The target is methylated-DNA--protein-cysteine methyltransferase from Bacillota.

Target sequence: MYYDEVDSPLGTITLIGDQTNLFSLFYGTFIENQMDVINWCQKHGLPTDMTQSSNHFTSAIHQLDEYFQGKRQTFSISYQLFGTTFQKKVWHALIKNVPFGDIWSYKDLAEQVGSPKAVRAIGGAMNKNPISIIVPCHRVIGTSGKLVGYGSGVDKKQYLLQLEKGKS

Starting nanobody (VHH), numbered sequentially along the chain: EVQVVESGGGLVQPGGSLRLSCAASGFTLGSRYYSMGWYRQAPGNQHERVAIILGLGAEYYPDSVKGRFTISRDNAKNTGYLQMNSLKSEDTAVYYCAAANIYPDGDDYWGQGTQVTVSS

Predicted complex (target, then binder):
């Protein structure tokens, strides 16, 4: 397993993956999150030995830099999602249906993936997003405009939404 | 008391323009901590969001009104606006202003509504 770090306007971002795929993208340093990363890898049957390698993330880091400069709206990064069947259904619906500069409500997402009872489970899936930004959970808001369900916090969600409207 | 109050509704001909106002009291509407949105309800229909502006100024519109409606705020007057251009008969509805604290524990405030009628 490989990791690397990249600086961003939202602080340090850590990337986790193998030779082929990105598995996780999260805010904070690797060292600060190392126990959580190990536990997450064990839960999903992944190796827990980590080697820092910028060579495996050159394209992803470049694309993230372009995104934060407002020069990129879509990603062409190979990734693999780990989660429950329902969680992956939520994440894929967001990737497919909510492009850069758009938003959905929780109601829109609930209609896409199931019934009104799915709203609580959707919130859980949003908080468990393994690949921030690329899986665009920051683009889902409450009906009245509340910024809930983003595991990295409301302030980061607001920043990303402003970035995407300032460059579209 | 925290509240929002709509004004500026009325009768207008198709193709006309109208500007709605949303006067806020008891909180700062231009604060990064509050979003403000416009919603409409025609008889027999559910509420439709027609515009929202987030605390840092990002604006969103559904396709039904995109390019015709513009949301804005005047921080000096603590007032939000909805500029409605190229009005159509299907825009006839009661229009509501709502303000929400962006955090989940914050309160939401809804106005009582203002009628907009587009008719020749």

All structures and effects on binding described here are computed, not measured in an experiment.

What happens when the binder takes L56T and G106Q together? In the starting design, which serves as the first template, L56 in CDR2 lies against target helix residues Q158 and Q162, while the backbone of G106 in CDR3 hydrogen-bonds to target K146.

Result: The variant scores below the template and cannot be placed reliably on the target. Threonine may cover the helix less well than leucine, or CDR3 may need glycine's flexibility, but the two effects cannot be separated.

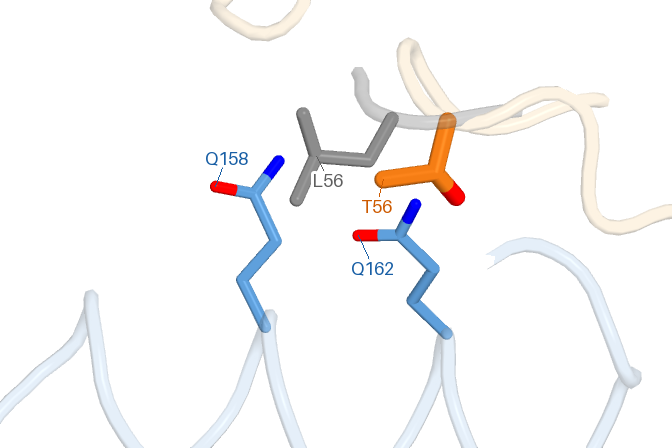
L56T beside target Q158 and Q162, with the old side chain gray, the new one orange and target residues blue. The close-ups each come from a single predicted structure, whose polar contacts are dashed; only those that persist from model to model count as bonds in the text.

How does Y60I fare? The binder's tyrosine, in CDR2, rests against target loop residues D102 and I103 and helix residue K165.

Result: It scores far below the template, with no dependable binding arrangement. A short, branched side chain probably cannot span loop and helix as the aromatic ring does.

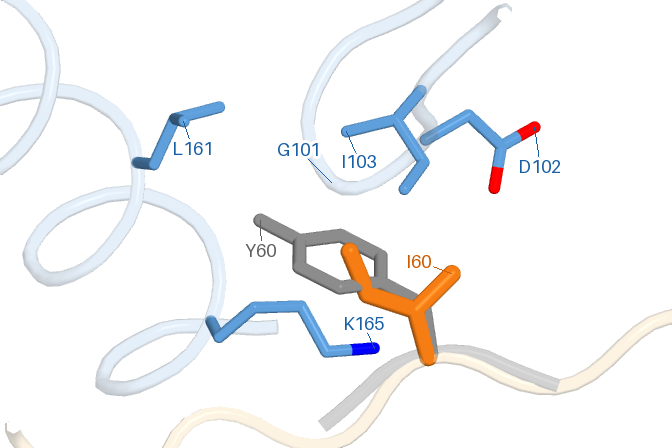
Y60I laid onto the template's pose, with target G101, D102, I103, L161 and K165.

What does G55S do? This CDR2 glycine only grazes target Q158.

Result: The variant scores about level with the template and is not kept. Serine hydrogen-bonds to target Q158, and binder R49 now meets target I141. The new bond may merely repay the cost of taking polar groups out of water.

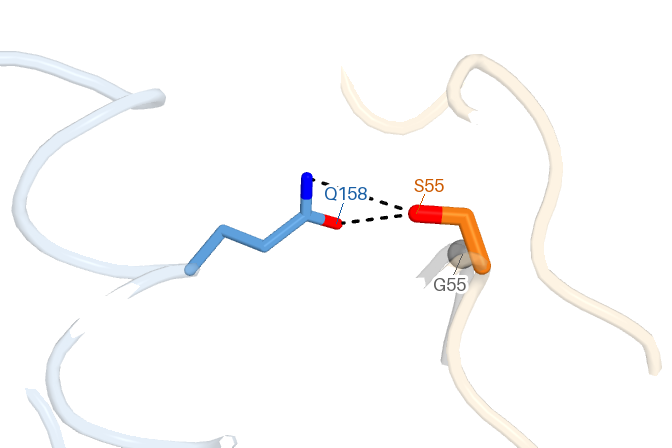
G55S beside target Q158.

What follows from pairing L54N with A58W in CDR2? Binder L54 sits against target L161, while A58 touches target K165 and hydrogen-bonds through its backbone to target Q162.

Result: The pair scores far below the template, and its position on the target is uncertain. Asparagine may spoil a hydrophobic contact between leucines, tryptophan may crowd the helix, or both.

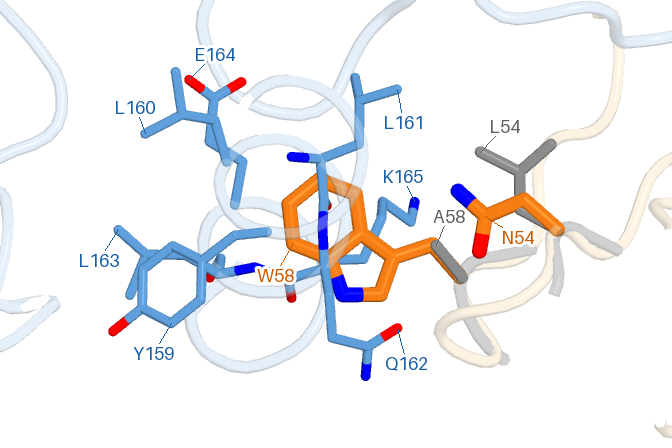
A58W and L54N laid onto the template's pose, with target residues Y159 through K165.

What if Y60I comes with Y103L? Binder Y60 contacts target D102, I103 and K165. Y103, in CDR3, leans on target V154, hydrogen-bonds to target D155 and makes a backbone hydrogen bond to target K146.

Result: This variant scores far below the template and yields no trustworthy complex. Leucine lacks tyrosine's hydrogen-bonding hydroxyl, but Y60I alone already causes a large drop, so the effect of Y103L is unknown.

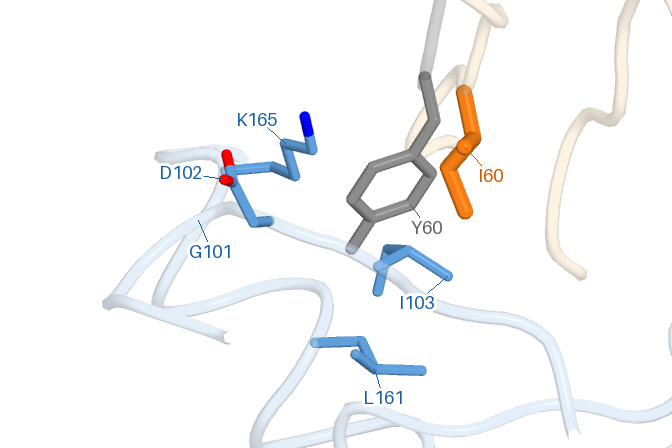
Y60I among target G101, D102, I103, L161 and K165.

How does the design respond to T28N? This CDR1 threonine has no lasting contact with the target.

Result: The two designs score about the same, and the template stays. Asparagine makes no lasting contact either, as might be expected of a polar swap away from the interface.

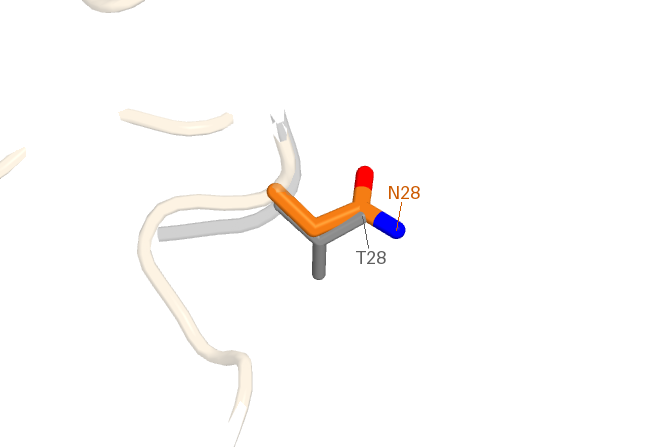
T28N, with no target residue near enough to be drawn.

What is the effect of G57T? The binder's glycine, in CDR2, brushes target Q162.

Result: With threonine here, the design scores below the template and has no reliable placement. Glycine allows backbone shapes that a branched residue resists, so the mutation may distort the loop or crowd the target.

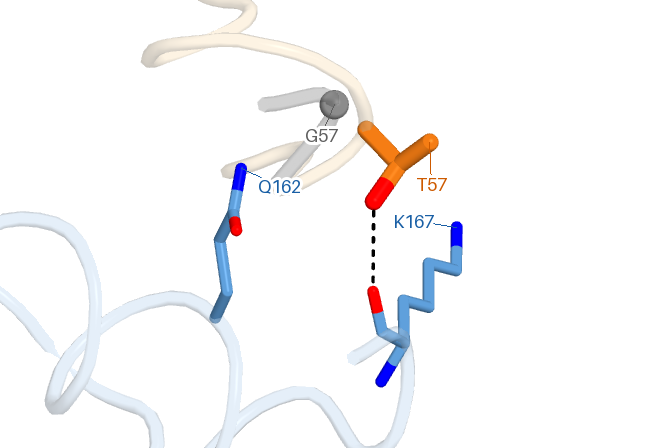
G57T near target Q162 and K167.

What comes of D108E in CDR3? The aspartate hydrogen-bonds to target S144 and forms a salt bridge with target K146, both in one loop.

Result: The variant scores above the template and replaces it. Glutamate keeps the hydrogen bond and also lies against target S144, although the salt bridge is gone. Binder Y39 now presses on target T143, and binder R49 hydrogen-bonds to that residue's backbone. The extra methylene may let the binder settle more snugly on this loop.

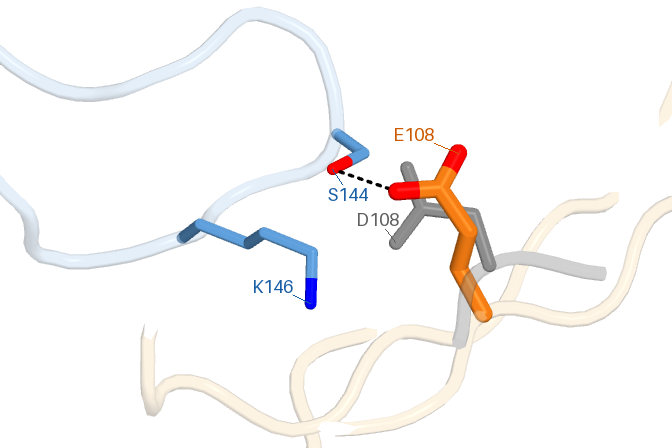
D108E beside target S144 and K146.

How does the charge reversal R32E fare in CDR1? In the template, which now carries E108, the backbone of R32 hydrogen-bonds to target Q158.

Result: It scores on a par with the template and is set aside. The backbone bond survives, while binder Y60 loses a hydrogen bond to the backbone of target L161. Charge may matter little here because the contact does not use the side chain.

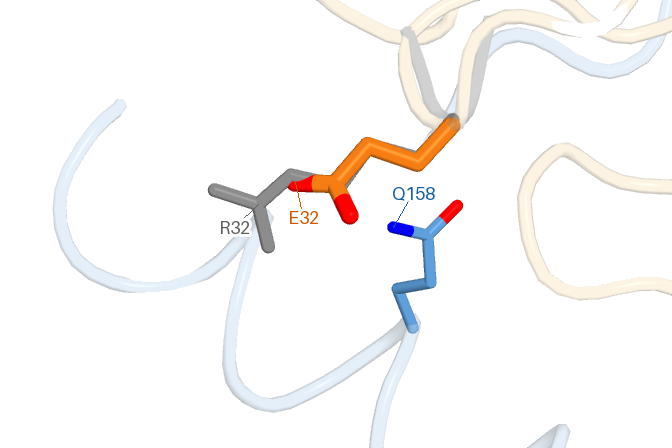
R32E beside target Q158.

What happens with E59S and E108D together? The backbone of binder E59, in CDR2, hydrogen-bonds to target K165, and binder E108 both touches and hydrogen-bonds to target S144.

Result: The combination scores below the template. Serine keeps the backbone bond, and binder A58 gains contact with target Q162. Aspartate retains its hydrogen bond and recovers the salt bridge to target K146, but gives up the close fit against S144. Undoing D108E could explain the drop without any harm from E59S.

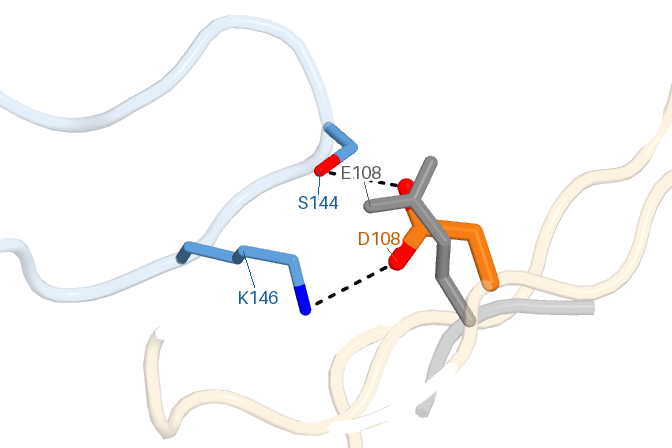
E108D beside target S144 and K146.

What do A58K and Y60H do to CDR2? Binder A58 touches target K165 and bonds through its backbone to target Q162. Binder Y60 lies against target I103 and K165 and hydrogen-bonds to the backbone of target L161.

Result: Scoring far below the template, the variant has no well-defined position on the target. Histidine probably lacks tyrosine's reach, and lysine brings bulk and positive charge near target K165. Either could be responsible.

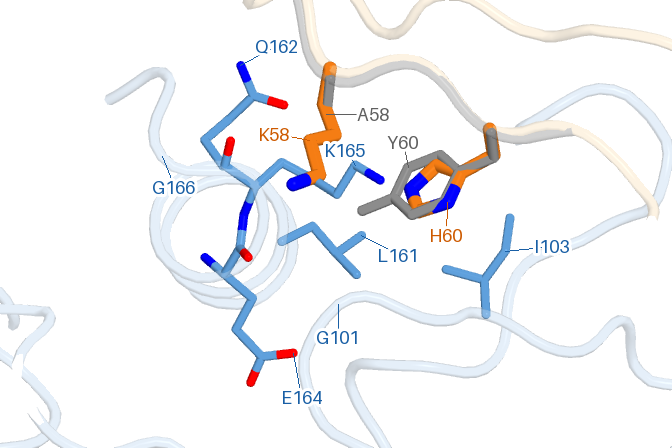
Y60H and A58K laid onto the template's pose, with target residues including I103, L161, Q162 and K165.

What is the effect of I52Y? This CDR2 isoleucine makes only glancing contact with target loop residues I103, I141, S144 and G145.

Result: The tyrosine variant scores above the template and takes its place. Y52 lies against target I103, I141 and G145 and hydrogen-bonds to the G145 backbone. Binder S35 shifts its hydrogen bond from the backbone of target S144 to that of G145, and binder L54 and A58 gain contact with target Q162. Binder Y39 and L56 ease off target T143 and Q158, respectively. The ring likely fills a partly hydrophobic space that isoleucine leaves open, with its hydroxyl finding a polar partner.

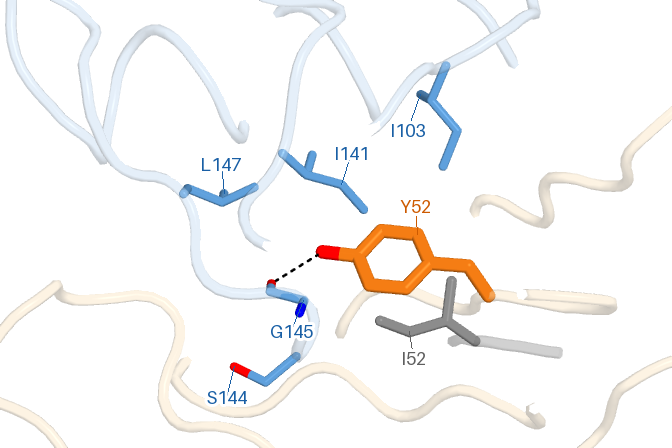
I52Y among target I103, I141, S144, G145 and L147.

How do Y52I and I102V fare together? Binder Y52 covers target I103, I141 and G145 and bonds to the G145 backbone. I102, in CDR3, pairs backbone to backbone with target L147 and touches target L147, V154 and Q158.

Result: They score far below the template. Position 52 returns to glancing contacts, and the surrounding shifts seen with I52Y reverse. Valine keeps both interactions with target L147 but no longer reaches V154 or Q158. Losing tyrosine probably explains part of the fall, and the shorter side chain at 102 may add to it.

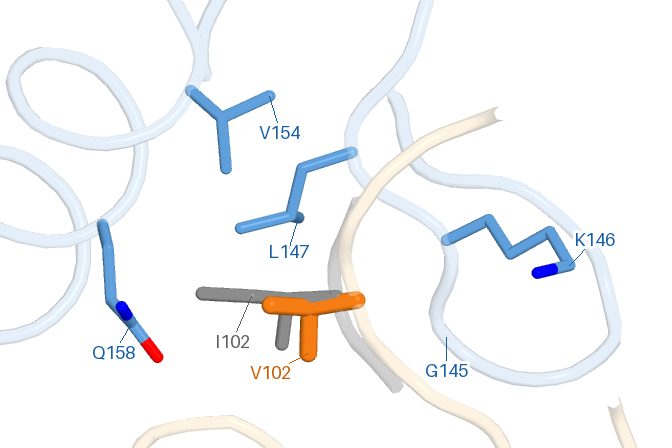
I102V with target G145, K146, L147, V154 and Q158.

What if R32E is combined with Y33N in CDR1? In the current template, R32 only skims target Q158, and Y33 has no persistent target contact.

Result: This variant scores above the template, and both mutations are carried forward. Binder E32 still skims target Q158 and N33 makes no persistent contact, so the contacts do not explain the gain. R32E alone is neutral on an earlier template, but Y33N is never tried by itself.

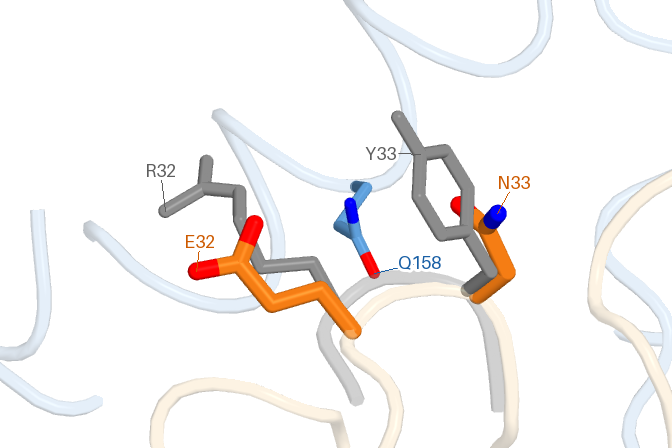
R32E and Y33N with target Q158.

What follows from N101S with E108D in CDR3? The backbone of binder N101 hydrogen-bonds to target K146. Binder E108 hydrogen-bonds to target S144 and now rests against both S144 and K146.

Result: The variant scores far below the template, and no reliable complex emerges. Aspartate at 108 is already disfavored, and serine may also weaken the support that asparagine gives the loop's shape, though its share is untested.

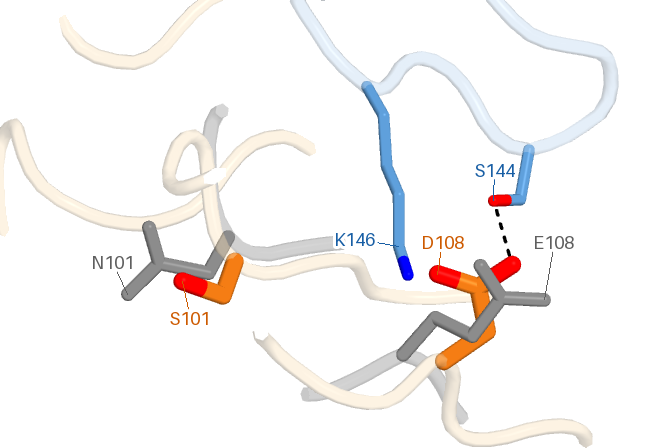
E108D and N101S beside target S144 and K146.

The best design overall carries R32E, Y33N, I52Y and D108E. It scores far above the starting nanobody, and its interface is predicted with confidence.

Final sequence: EVQVVESGGGLVQPGGSLRLSCAASGFTLGSENYSMGWYRQAPGNQHERVAYILGLGAEYYPDSVKGRFTISRDNAKNTGYLQMNSLKSEDTAVYYCAAANIYPDGDEYWGQGTQVTVSS

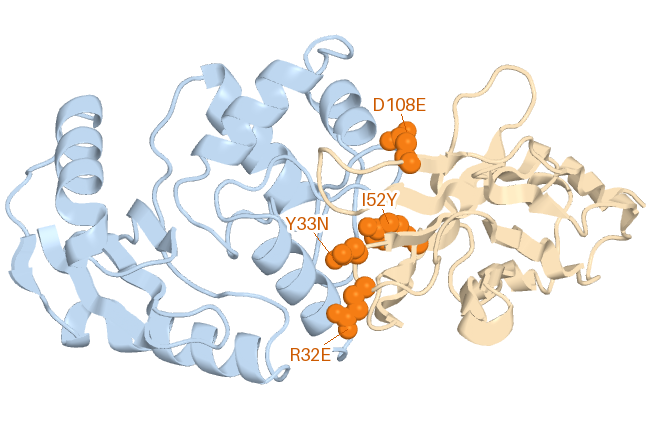
The whole final complex, with the target pale blue, the binder pale orange and the side chains that differ from the start as orange spheres.

What, then, does this target want from a binder? The predictions favor tyrosines at binder positions 52 and 60, each combining broad contact with a hydrogen bond to the target's backbone. Y52 covers target I103, I141 and G145, while Y60 spans from the target's G101–I103 loop to L161 and K165. Along that helix, the best design keeps binder L54 and L56, with small residues at 57 and 58.

In CDR3, the predictions favor glutamate over aspartate at 108, even though aspartate makes the salt bridge. Binder N101, I102, Y103 and G106 hold target K146 and L147 through backbone hydrogen bonds, and the large side chains of I102 and Y103 reach target V154. The binder's framework also takes part, with Y39 at target T143, Q46 at target K107, R49 at target I103 and I141, and K66 at target D102.

The clearest things to avoid for predicted binding are isoleucine at 52 or 60, threonine at 57 and aspartate at 108. Bulky residues at 58, polar ones at 54 or 56, smaller ones at 101 or 102 and glutamine at 106 also deserve caution, though each scores lower only in variants that carry a second mutation.